Nanobody variants against a DUF961 domain-containing protein

The starting design was a 115-residue nanobody that lay across the strands and adjoining loops of its target, a DUF961 domain-containing protein. All structures and binding outcomes here were computed, not measured.

Target sequence: MELKFVVPDMAETFGKLSYAGEGEILTEGYGRNTTVIGRSYHLYSSKQRADDIEVVVAAEAGEKDFDQDQPLKAVNPHLVAKGYEIENRGFTDYVLYVDDLVKE

Starting nanobody: QLQLVESGGGLVQAGGSMRLSCAASRNIRGFRVGWHRQAPGKQRELVAKIRWRRTYYADSVKGRFTISRDNTKNTVYLQMNSLKVEDTAVYYCAAFNLLTMRWYWGQGTQVTVSS

Predicted starting complex, target first:
Amino acid sequence: MELKFVVPDMAETFGKLSYAGEGEILTEGYGRNTTVIGRSYHLYSSKQRADDIEVVVAAEAGEKDFDQDQPLKAVNPHLVAKGYEIENRGFTDYVLYVDDLVKE
Amino acid sequence: QLQLVESGGGLVQAGGSMRLSCAASRNIRGFRVGWHRQAPGKQRELVAKIRWRRTYYADSVKGRFTISRDNTKNTVYLQMNSLKVEDTAVYYCAAFNLLTMRWYWGQGTQVTVSS
Repeated sequence: MELKFVVPDMAETFGKLSYAGEGEILTEGYGRNTTVIGRSYHLYSSKQRADDIEVVVAAEAGEKDFDQDQPLKAVNPHLVAKGYEIENRGFTDYVLYVDDLVKE
Repeated sequence: QLQLVESGGGLVQAGGSMRLSCAASRNIRGFRVGWHRQAPGKQRELVAKIRWRRTYYADSVKGRFTISRDNTKNTVYLQMNSLKVEDTAVYYCAAFNLLTMRWYWGQGTQVTVSS
């Protein structure tokens, strides 16, 4: 399957974003040769209020340490479609990737 | 490492209700979590799945089963109402990490619906 991304209208899709907590550190490699390739964080969205959203920040931006509910702006956001199969049925979910998260 | 442990299975009369639980060993807030079932001699099938506020149900259970999650307990539930003999199966919890593309499976819990 060919992977695609879209550049979302952040205000229309998510509204205001604020910090909700740490997610996962994404790594590759083995043992002592482990390299960070990205870091995820959980954000609150004023328009997606039922659940927090997860954002993957590029490794180059470093580790982020925000206070709870800190208003944030996403730098260069894009949604990546993640296709997968469950018992021969195809499904697609989206993951939000950003170059950085900065205080707003 | 993620471990998933199912509980809540057992014997129930047709028309009855039962709730399954899937306890995760760590935070799975961003994971796609689902319930699958396999009856004897049949292929395993997806019953329901949840990520964020989006849910999916197989046609055979729509309107009868409800998937939900409690992130404070790292637990996903399957509420099964109006149970039928055809719902008899081993039910497996499965989680999919969309960031790593890895699957994690529980050991399964037996649900038996008697007429």

Numbering is sequential along each chain and follows no antibody scheme. In CDR1, Arg26, Arg29 and Arg32 formed salt bridges with target Glu24, Asp52 and Asp93, respectively. CDR2 laid Trp52 along target residues Asp51 to Glu54, while CDR3 set Phe96, Leu98 and Leu99 on a surface that included target Tyr84, Leu26, Val56 and Val95. The framework met target Ile86, Glu87 and Phe91. Each trial made one mutation in the template, the best design up to that point.

Trial 1. R53T was expected to make binding neither stronger nor weaker. In CDR2, Arg53 had hydrogen-bonded to target Gln48 and rested against Ala50. Threonine gave up both contacts, kept the backbone hydrogen bond to target Asp51, and added packing and a side-chain bond there. The exchange seemed even, and the template was unchanged.

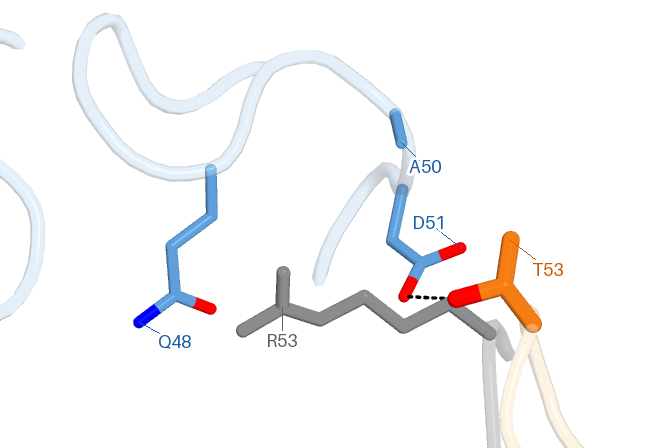
R53T beside target Gln48, Ala50 and Asp51, with the old side chain gray, the new one orange and target residues blue. The close-ups each come from a single predicted structure, whose polar contacts are dashed; the description keeps to bonds found in a majority of the models.

Trial 2. The W52F variant was predicted to bind far more strongly than the template, and replaced it. The smaller ring stayed on target Asp51 and Asp52 but traded Ile53 and Glu54 for His42. Binder Arg29 reached target Ala20, and binder Arg51 gained a salt bridge to Glu54, although hydrogen bonds to target Glu87 and Tyr94 were lost. Phenylalanine may have fitted better and let the nearby arginines settle.

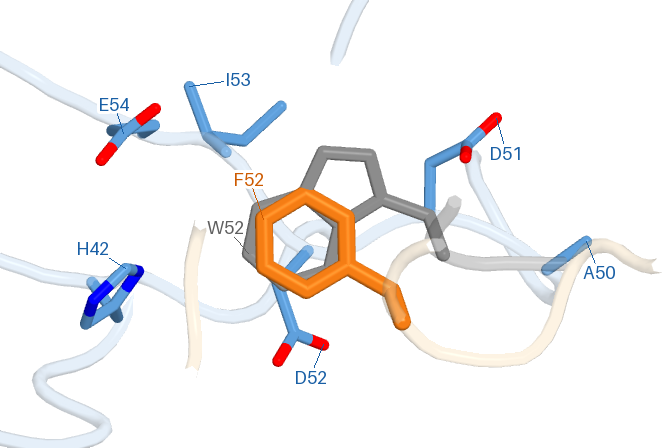
W52F with target His42 and the stretch from Ala50 to Glu54.

Trial 3. In the model, R32V appeared to leave the nanobody better at binding. Valine kept this CDR1 position against target Tyr84 but lost arginine's hydrogen bond to it and the salt bridge to target Asp93. A compact nonpolar group may have been cheaper to bury than a long charged one. R32V joined W52F in the template.

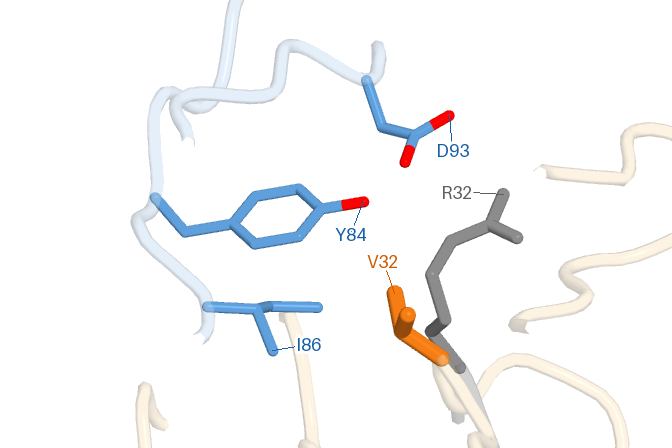
R32V near target Tyr84, Ile86 and Asp93.

Trial 4. The binder bearing R51S was computed to engage the target less tightly than the template did. In CDR2, Arg51 had formed salt bridges with target Glu54 and Asp93, lain against Asp93 and, in some models, bonded to the Tyr94 backbone. Serine offered only a hydrogen bond to Asp93 and was probably too small to fill the site. Arginine stayed.

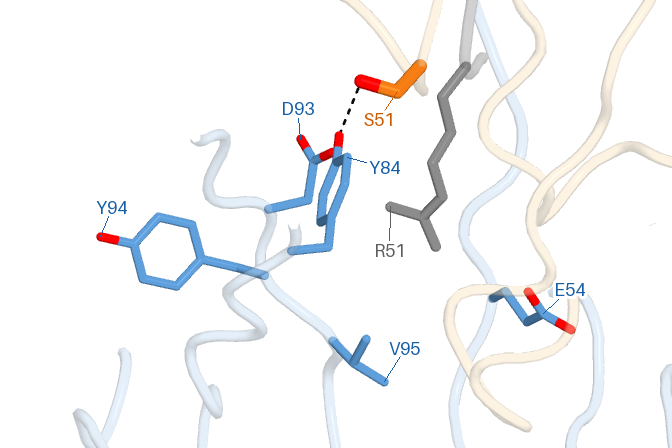
R51S among target Glu54, Asp93 and Tyr94.

Trial 5. For R51N, the predicted outcome was a loss of affinity, and it was set aside. Like serine, asparagine replaced arginine's salt bridges and packing with a hydrogen bond to target Asp93. A somewhat longer polar side chain was apparently still not enough.

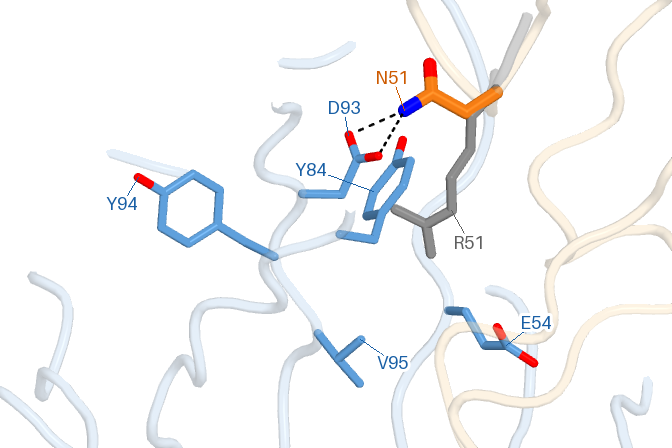
R51N among target Glu54, Asp93 and Tyr94.

Trial 6. There was reason to expect that G30L made binding much weaker. Gly30 in CDR1 had only grazed target His42 and Glu54. Leucine pressed against Glu54, while binder Arg51 lost its salt bridge to that residue, Arg29 its bond to target Ala20, and Phe52 its contact with target Asp52. The added bulk probably displaced these neighbours, and glycine was retained.

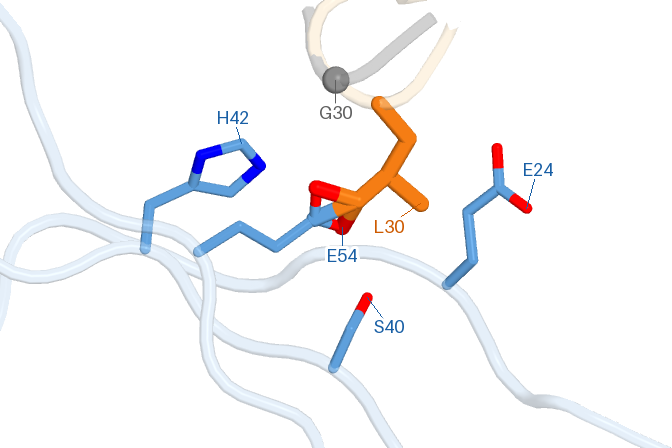
G30L facing target Glu24, Ser40, His42 and Glu54.

Trial 7. The R53G variant had predicted binding on par with the template and was not adopted. Removing the side chain cost the contact with target Ala50, but the backbone hydrogen bond to Asp51 survived. Together with the threonine result, this suggested that the main chain did the useful work at binder position 53.

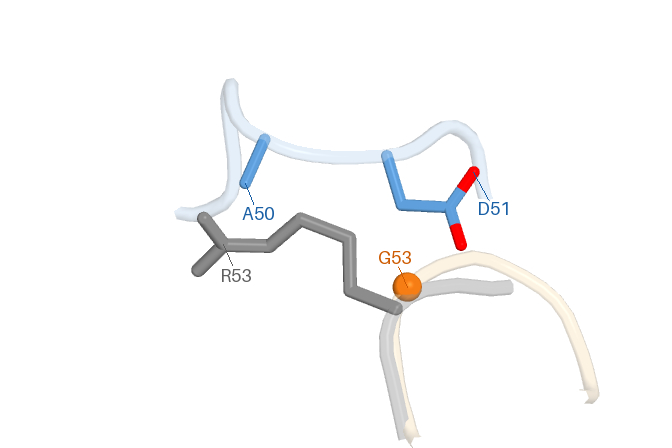
R53G beside target Ala50 and Asp51.

Trial 8. As modelled, L99N left the nanobody no better or worse at binding. In CDR3, Leu99 had nestled against target Leu26, Glu54, Val56 and Val95. Asparagine kept Leu26 and hydrogen-bonded to Glu54, and the backbone of binder Leu98 gained a bond to target Lys82. These polar gains may have offset the lost packing. The template kept leucine.

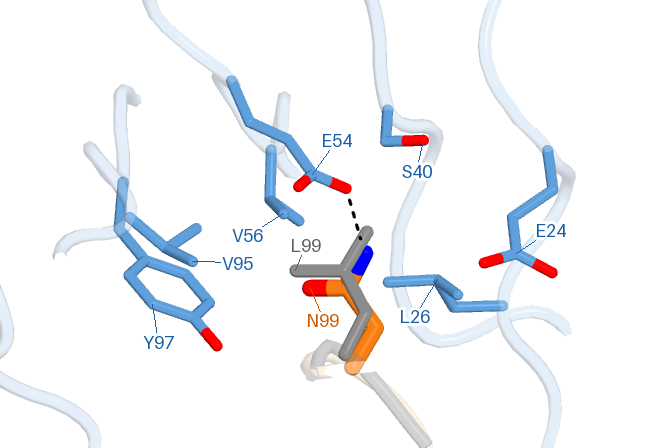
L99N near target Leu26, Glu54, Val56 and Val95.

Trial 9. With L99F, the binder was predicted to hold the target less tightly than the template did. Phenylalanine retained all of leucine's partners and added target Glu24 and Ser40, so the contacts alone did not explain the decline. The rigid ring may have been too bulky for the site, and it was dropped.

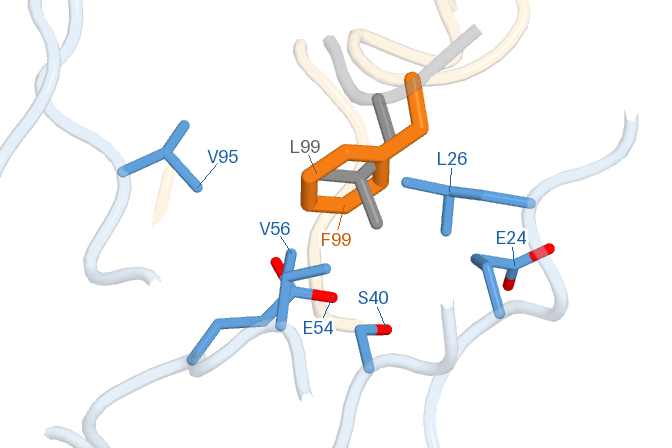
L99F with target Glu24, Leu26, Ser40, Glu54, Val56 and Val95.

Trial 10. For R51H, the prediction was essentially no change in affinity, and the template stood. Histidine lost the salt bridges to target Glu54 and Asp93 but, unlike serine or asparagine, still lay against Asp93. This implied that filling the space there mattered more than pairing charges.

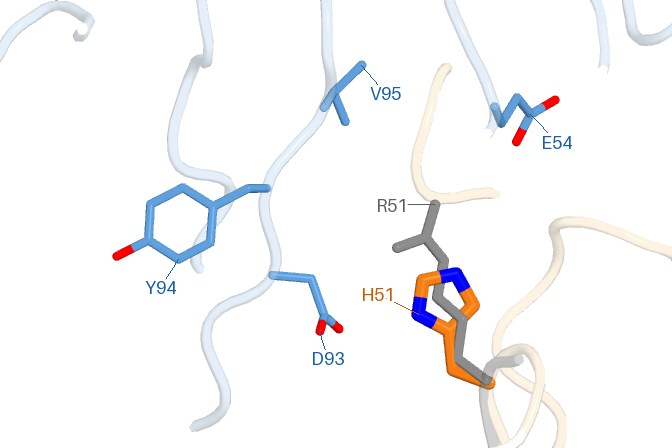
R51H near target Glu54, Asp93, Tyr94 and Val95.

Trial 11. R51G was expected to make binding far weaker and was discarded. Glycine kept none of arginine's interactions and made no lasting contact with the target, while binder His36 also lost its packing against target Glu87. The result fitted the idea that position 51 needed enough bulk to cover target Asp93.

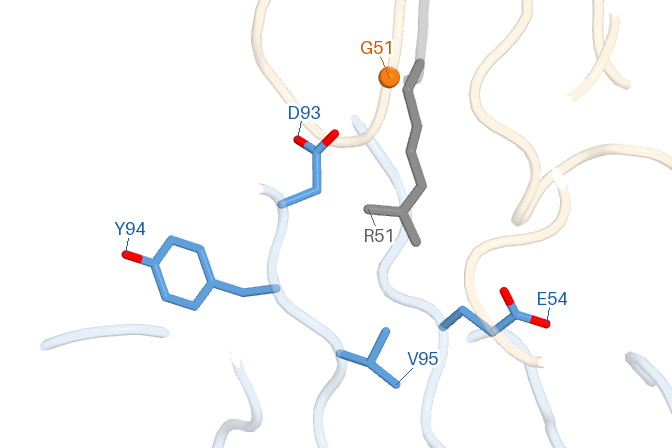
R51G near target Glu54, Asp93, Tyr94 and Val95.

Trial 12. The G30S variant showed weaker computed binding than the template. Serine formed a hydrogen bond to target Glu54, which glycine had scarcely reached, but binder Arg29 again lost its bond to the backbone of target Ala20. Even a small side chain seemed to disturb CDR1, through crowding or a change in backbone shape, and glycine remained.

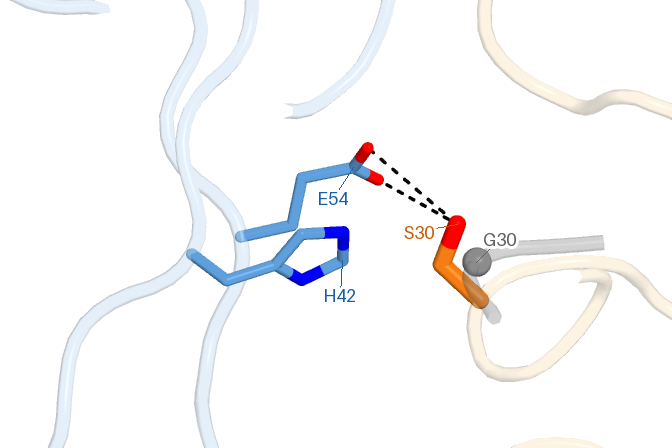
G30S facing target His42 and Glu54.

Trial 13. In the model, M101S appeared to improve binding, and it entered the template. Met101 in CDR3 had only brushed target Gly83, and serine made no persistent contact, so the local contacts gave no explanation. The benefit may have been indirect: in CDR2, Arg53 and Arg54 gained main-chain hydrogen bonds with target Ala50, and Arg53 also bonded to the backbone of target Arg49.

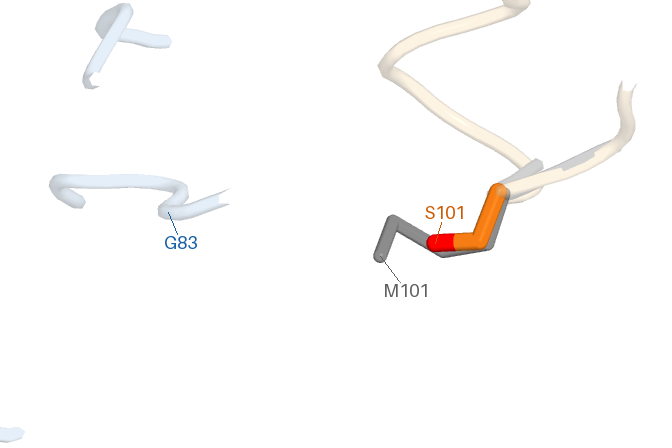
M101S beside target Gly83.

Trial 14. The binder carrying F52Y was predicted to engage the target less tightly than the new template. Tyrosine stayed on target Asp51 and Asp52, added Ile53 and bonded to the Glu54 backbone, but left His42. Binder Arg29 also lost its hold on target Ala20 and Tyr44. Accommodating the hydroxyl probably shifted the ring, and phenylalanine was kept.

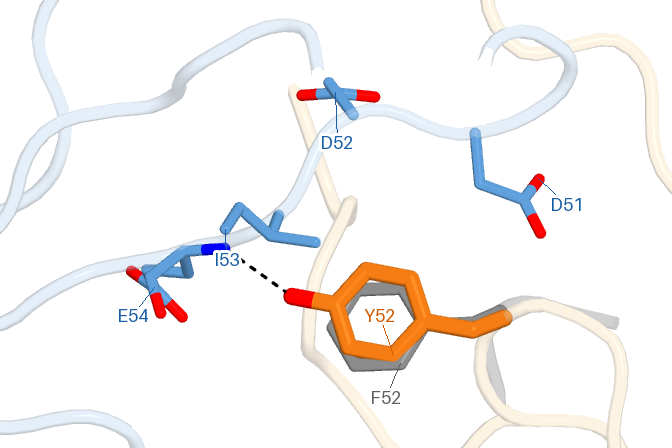
F52Y along target Asp51 to Glu54, with the old binder laid onto the new pose.

Trial 15. For W103F, the computed outcome was a loss of affinity, so tryptophan stayed in CDR3. Both rings rested on target Ile86, leaving the cause unclear. The smaller one may have covered it less fully or altered the pose, since binder Arg54 lost its contacts with target Ala50.

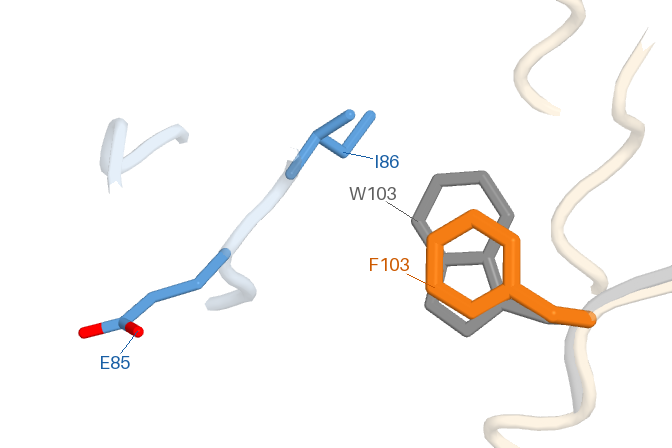
W103F beside target Glu85 and Ile86.

Trial 16. There was reason to expect weaker binding from F52T, which was not carried forward. Threonine touched only target Asp51, giving up His42 and Asp52, and binder Arg53 lost its bonds to the backbone of target Arg49 and Ala50. Of the residues tried at position 52, only phenylalanine lay against target His42, which may explain its advantage.

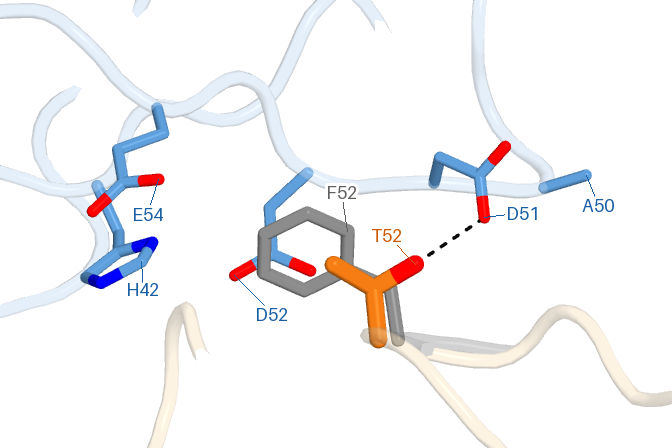
F52T with target His42, Ala50, Asp51, Asp52 and Glu54.

The best design overall was W52F+R32V+M101S. It was predicted to bind far more strongly than the starting design, and its interface was modelled with confidence.

Final nanobody: QLQLVESGGGLVQAGGSMRLSCAASRNIRGFVVGWHRQAPGKQRELVAKIRFRRTYYADSVKGRFTISRDNTKNTVYLQMNSLKVEDTAVYYCAAFNLLTSRWYWGQGTQVTVSS

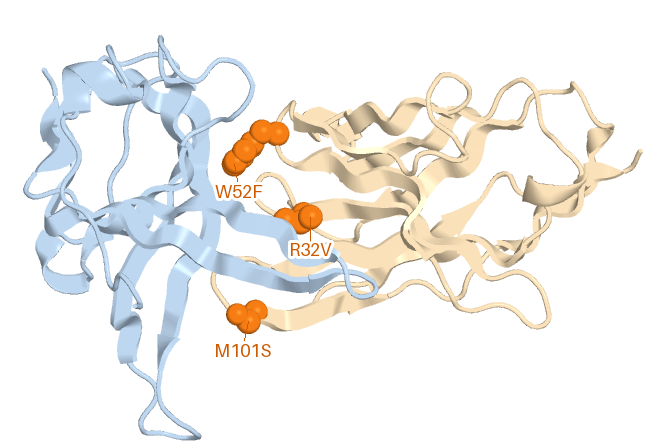
The whole final complex, with the target pale blue, the binder pale orange and the side chains of W52F+R32V+M101S as orange spheres.

The predictions favored a binder that fitted closely around target His42, Glu54 and Asp93. That meant phenylalanine at binder position 52, arginine or histidine at 51 to cover target Asp93, and glycine at 30. Valine was preferred to arginine at 32, against target Tyr84, and tryptophan to phenylalanine at 103, against target Ile86. Serine did better than methionine at 101, while position 99 accepted leucine or asparagine and position 53 tolerated both threonine and glycine. The final model also paired binder Arg26, Arg29 and Arg44 with target acids and covered target Tyr84 and Phe91 with nonpolar and aromatic groups, though most of those positions were never varied.

The changes to avoid, by these predictions, were a side chain at binder position 30, a small residue at 51, tryptophan, tyrosine or threonine at 52, and phenylalanine at 99 or 103. Although the target surface was acidic, an extra salt bridge or hydrogen bond did not reliably raise predicted affinity, and the size and shape of the side chain appeared to be the better guide.